User: The target is a bacterial 4-oxalocrotonate tautomerase-like domain-containing protein: MPHVIVKLYPGRSEQQKQALAKALTEAVMHTLNSAEDSVSVGIEDVAANDWTAKVYGPDIVDKAATIYKKPGYEPQ
The starting antibody Fv, numbered sequentially along each chain, is: VH: QVQLVQSGAEVKKPGSSVKVSCKASGGTLYNYAVSWVRQAPGQGLEWMGGILPIIDVANYAQKFQGRVTITADESTSTAYMELSSLRSEDTAVYYCARKEGLLPGEPLSVIWGQGTMVTVSS VL: DIQMTQSPSTLSASVGDRVTITCRASQSISSYLAWYQQKPGKAPKLLIYKASNLQSGVPSRFSGSGSGTEFTLTISSLQPDDFATYYCQQYLKVHPTFGGGTKVEIK
Where do they meet?

Reply: At a partly helical stretch from target Lys22 to Asp37, with a loop at Asn33 to Ala35. Heavy CDR-H2 and CDR-H3 cover much of the helical surface, while light CDR-L3 lies along the loop. All structures and binding effects here are computed, not measured.

User: What do heavy Leu102Lys and light Tyr32Phe do?

Reply: The leucine grazes target Lys22 and Glu26; the tyrosine hydrogen-bonds to Asp37. The pair is predicted to be deleterious, so the start remains the current lead. No reliable pose emerges. Losing the tyrosine hydroxyl may contribute.

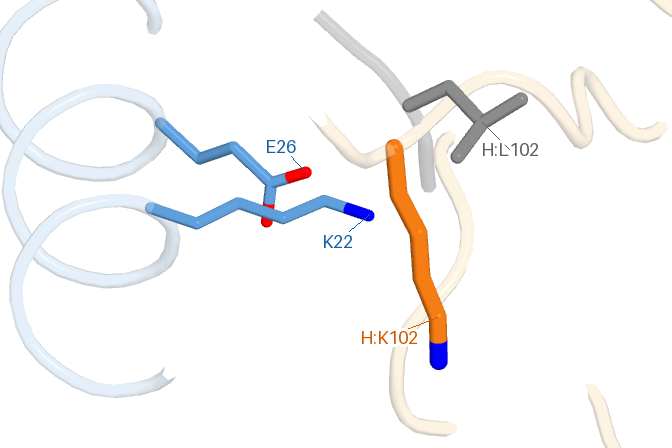
Heavy Leu102Lys overlaid on the earlier pose by target Lys22 and Glu26, with the old side chain gray, the new orange and the target blue. The close-ups each come from a single predicted structure, whose polar contacts are dashed; the description keeps to bonds found in a majority of the models.

User: And heavy Gly105Ser with light Val94Ile?

Reply: The glycine backbone hydrogen-bonds to target Glu36; the valine rests against Met29, His30 and Asn33. This candidate is expected to be a stronger binder and becomes the current lead. Serine adds a side-chain bond to Glu36, and the backbones of light Ile94 and His95 bond to target Asn33, plausibly anchoring both antibody loops.

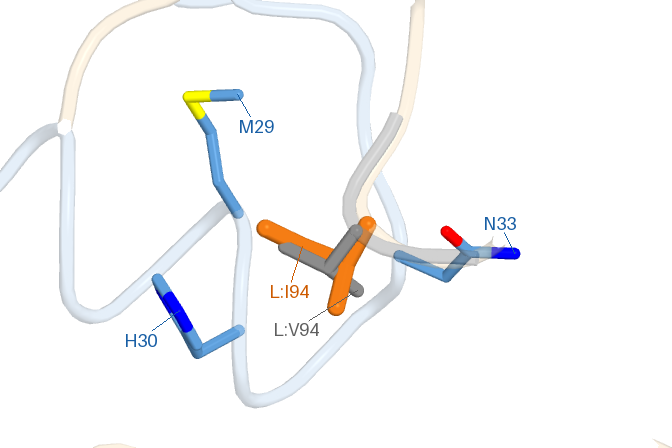
Light Val94Ile beside target Met29, His30 and Asn33.

User: What about heavy Pro107Lys with light Ile94Val and His95Thr?

Reply: The proline makes no lasting contact, the isoleucine covers target Met29 and His30, and both light residues bond to Asn33. The combination is predicted to be beneficial and carries forward. Lysine stays clear of the target, valine regains Asn33 packing, and threonine hydrogen-bonds to that amide through its side chain, perhaps fitting the loop better.

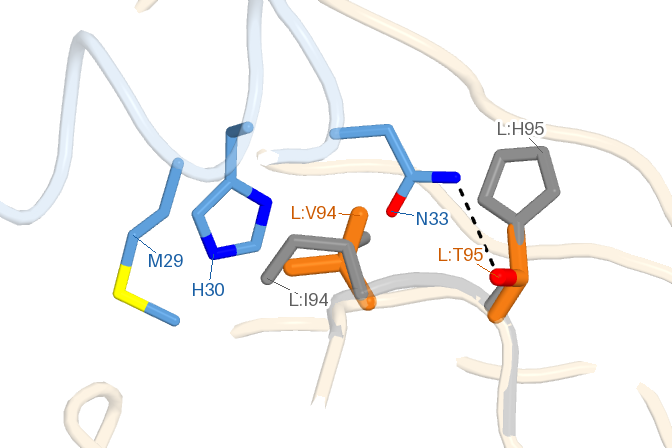
Light Ile94Val and His95Thr with target Met29, His30 and Asn33.

User: How do heavy Leu52Trp and Val110Trp fare with light Leu92Asn?

Reply: Heavy Leu52 leans on target His30, light Leu92 on target Ala35, and the valine has no steady partner. A much weaker binder is expected. Heavy Trp52 spreads across target Glu26, Ala27 and His30, heavy Trp110 finds no partner, and the asparagine only brushes the target. Bulk may be unwelcome, but these contacts don't explain the drop.

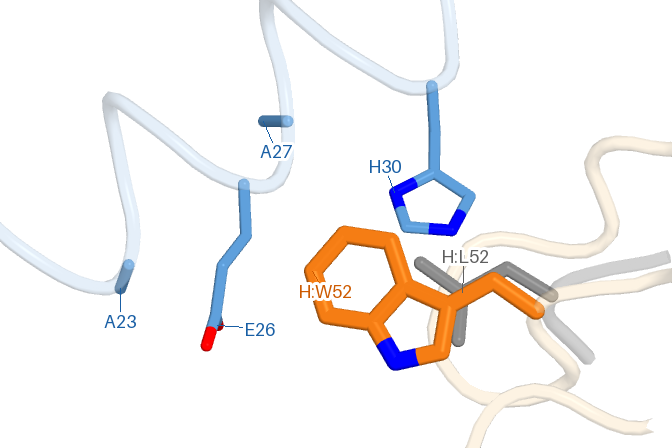
Heavy Leu52Trp among target Ala23, Glu26, Ala27 and His30.

User: And heavy Leu102Val with light Pro96Leu?

Reply: The leucine now lies against target Glu26; the proline lacks steady contact. These mutations are predicted to be beneficial and join the current lead. Valine reaches both Lys22 and Glu26, while light Leu96 stays off the target. Heavy Glu106 no longer sits near target Glu26, which may ease repulsion.

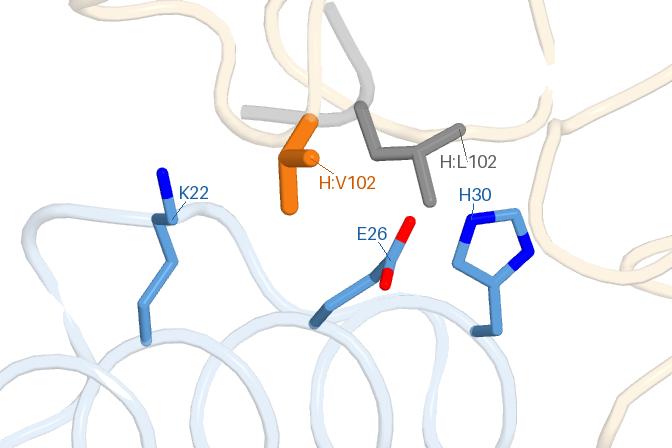
Heavy Leu102Val near target Lys22, Glu26 and His30.

User: What happens with heavy Val102His, Pro104His and Ser105Arg?

Reply: The valine meets target Lys22 and Glu26, the proline meets Met29 and Glu36, and the serine bonds to Glu36. The set is predicted to be strongly deleterious. Yet the histidines add hydrogen bonds to Glu26 and Glu36, and arginine forms salt bridges with Glu36 and Asp37. Costs of burying larger polar groups could outweigh those bonds.

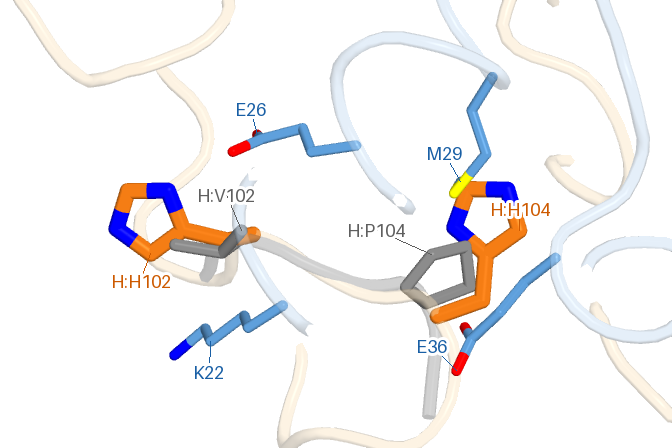
Heavy Val102His and Pro104His with target Lys22, Glu26, Met29 and Glu36.

User: What about heavy Leu52Thr, Leu103Asn and Ser105Thr?

Reply: Heavy Leu52 contacts target Glu26 and His30, and heavy Leu103 nestles among target Lys22, Thr25, Glu26 and Glu36, beside the serine's bonds. This candidate is expected to be a far weaker binder. Its placement is uncertain; shorter polar residues probably cover the helix poorly.

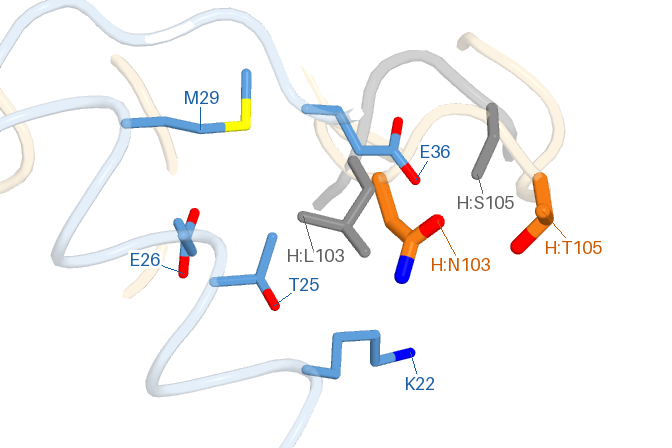
Heavy Leu103Asn and Ser105Thr overlaid on the earlier pose by target Lys22, Thr25, Glu26, Met29 and Glu36.

User: And heavy Leu103Met and Pro104Ala with light Val94Leu?

Reply: The leucine sits on the target helix, and both proline and valine press on target Met29. The mutations are predicted to be severely deleterious, with no dependable pose. All are nonpolar, suggesting that shape or loop rigidity matters too.

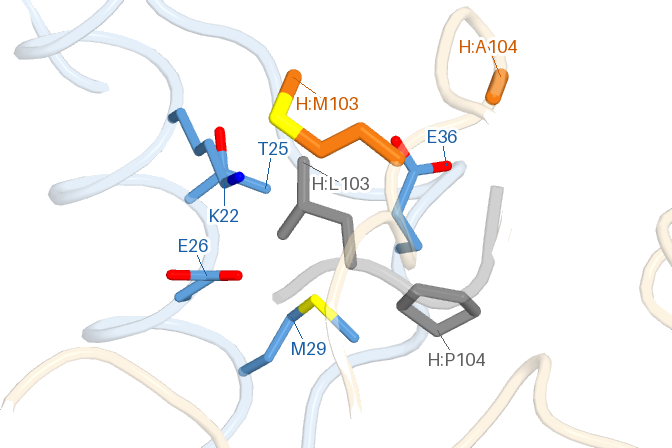
Heavy Leu103Met and Pro104Ala with target Lys22, Thr25, Glu26, Met29 and Glu36.

User: How about heavy Leu52Glu and Asn59Ala?

Reply: The leucine touches target Glu26 and His30; the asparagine hydrogen-bonds to the His30 backbone. Expect a much weaker binder. Glutamate bonds to His30 but brings negative charge near Glu26, and alanine loses the backbone bond. Either change could be costly.

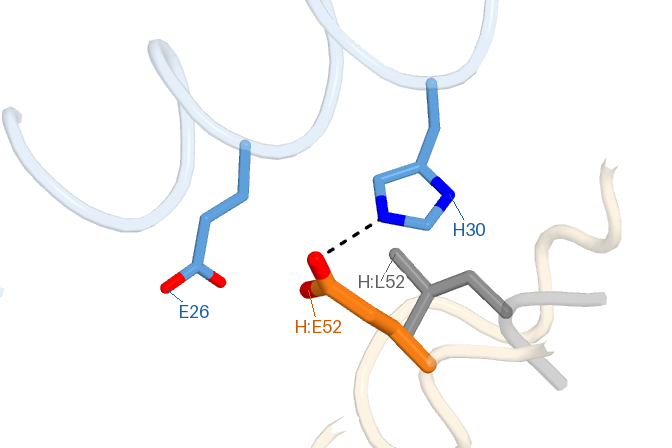
Heavy Leu52Glu beside target Glu26 and His30.

User: What of heavy Ala33Ser and Pro104Ala with light Tyr32Phe?

Reply: The alanine skims target His30, the proline contacts Met29 and Glu36, and the tyrosine bonds to Asp37. Together they are predicted to be deleterious. Serine still skims His30, while the new alanine and phenylalanine both engage Glu36. Their lost Met29 packing and Asp37 bond may matter more.

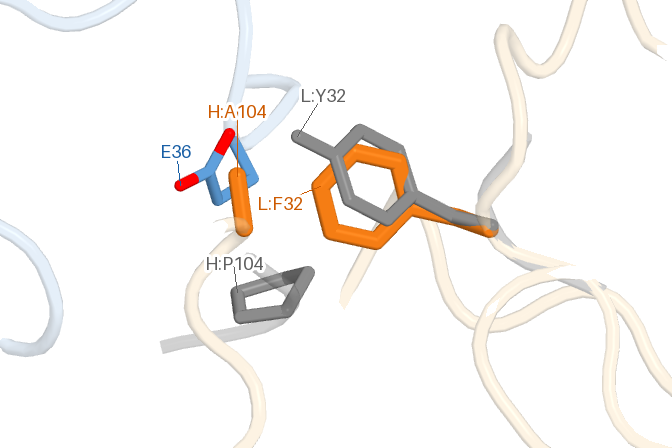
Heavy Pro104Ala and light Tyr32Phe by target Glu36, with the old binder overlaid on the new pose.

User: And heavy Leu52Asp and Val102Asp with light Leu92Phe?

Reply: Both heavy residues touch target Glu26, and the light leucine touches target Ala35. This candidate is expected to be a far weaker binder. No trustworthy pose is found, though aspartates beside Glu26 would likely be repelled.

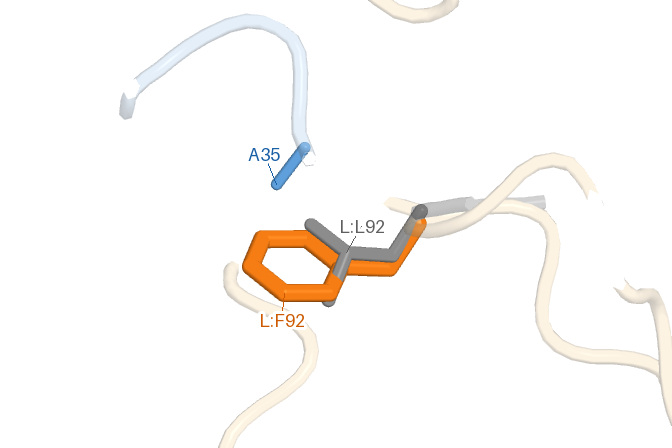
Light Leu92Phe near target Ala35.

User: What about heavy Ser109Asn with light Leu92Asn and Lys93Leu?

Reply: The serine has no steady contact, the leucine meets target Ala35, and the lysine meets Asn33. The set is predicted to be beneficial and becomes the current lead. Heavy Asn109 stays clear and light Asn92 only grazes the target. Light Leu93 covers target Asn33 and Ala35, and light Ser30 bonds to target Asp37, possibly outweighing light Val94's lost backbone bond. Light Leu92Asn also appeared in a losing candidate, so its own effect is unclear.

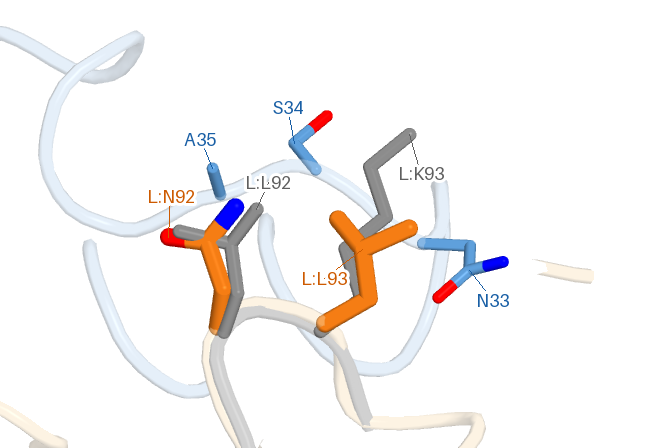
Light Lys93Leu and Leu92Asn along target Asn33, Ser34 and Ala35.

User: And heavy Val102Leu with light Asn92Leu and Leu93Tyr?

Reply: The valine contacts target Lys22 and Glu26; the light pair borders the target loop around Ala35. A much weaker binder is expected. Tyrosine spans that loop and light Leu92 regains Ala35 packing, but heavy Leu102 loses target Lys22. Heavy Glu106 again approaches target Glu26, and light Ser30 and Tyr32 lose their bonds to target Asp37, both plausible costs.

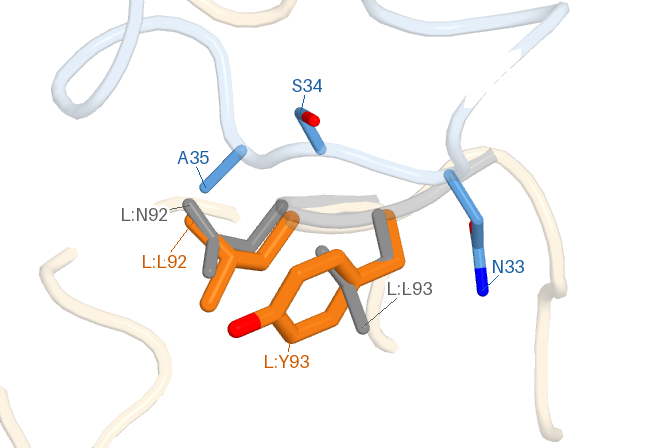
Light Leu93Tyr and Asn92Leu along target Asn33, Ser34 and Ala35.

User: How do light Asn92Trp, Leu93Thr and Thr95Ser fare?

Reply: The asparagine brushes target Met29, Ala35 and Glu36, the leucine covers Asn33 and Ala35, and the threonine bonds to Asn33. They are predicted to be strongly deleterious. Serine keeps that bond, but Asn33 loses packing. Tryptophan leans on Ala35 and Asp37, perhaps displacing light Ser30 and Tyr32, whose bonds vanish.

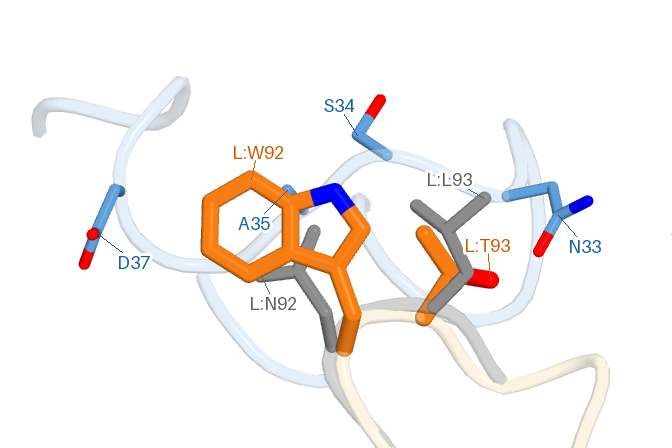
Light Leu93Thr and Asn92Trp with target Asn33, Ser34, Ala35 and Asp37.

User: And heavy Ser105Pro with light Ser30Thr?

Reply: These serines hydrogen-bond to target Glu36 and Asp37, respectively. The candidate is expected to be a far weaker binder and has no reliable pose. Proline lacks both a hydroxyl and a backbone NH, which probably costs the Glu36 bonds.

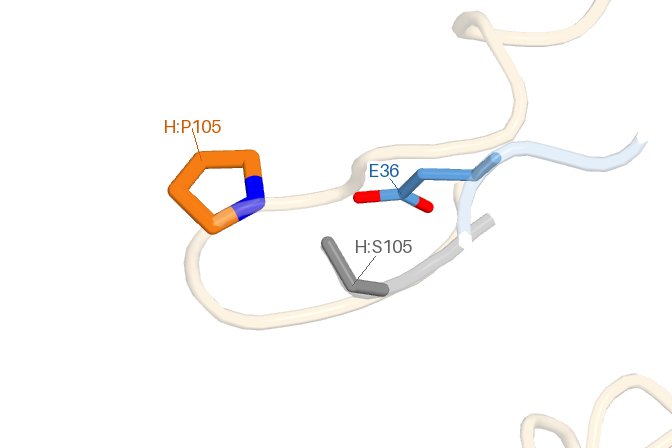
Heavy Ser105Pro overlaid on the earlier pose by target Glu36.

User: Which design comes out best?

Reply: The current lead, last changed by heavy Ser109Asn with light Leu92Asn and Lys93Leu. It has a confidently modelled interface and is expected to be a far stronger binder than the start: VH: QVQLVQSGAEVKKPGSSVKVSCKASGGTLYNYAVSWVRQAPGQGLEWMGGILPIIDVANYAQKFQGRVTITADESTSTAYMELSSLRSEDTAVYYCARKEGVLPSEKLNVIWGQGTMVTVSS VL: DIQMTQSPSTLSASVGDRVTITCRASQSISSYLAWYQQKPGKAPKLLIYKASNLQSGVPSRFSGSGSGTEFTLTISSLQPDDFATYYCQQYNLVTLTFGGGTKVEIK

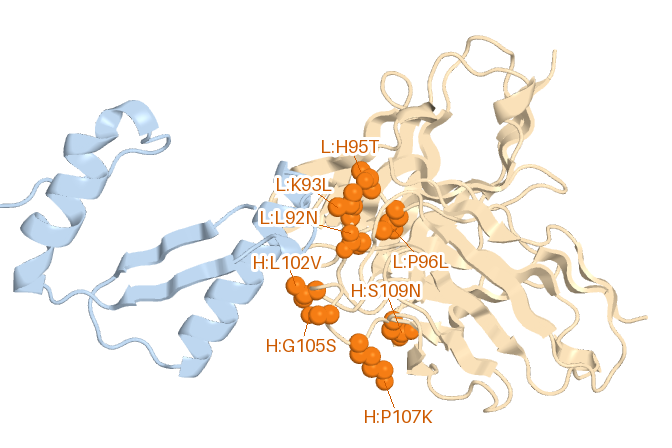
The final complex, target pale blue and binder pale orange, with side chains differing from the start as orange spheres.

User: What does this target want from a binder?

Reply: The predictions favor moderately sized nonpolar residues on the helix: heavy Leu52, Val102, Leu103 and Pro104, plus light Val94 or isoleucine there. Light Leu93 suits the target loop. Polar partners surround that patch: heavy Asn59 for the target His30 backbone, heavy Glu106 for target Lys22, heavy Ser105 for target Glu36, light Thr95 for target Asn33, and light Ser30 and Tyr32 for target Asp37.

They disfavor new acids near target Glu26, aromatics at heavy 52 or light 92 and 93, and losing the bonds to target Glu36 and Asp37. Since mutations always come in groups, these single-position preferences remain inferences.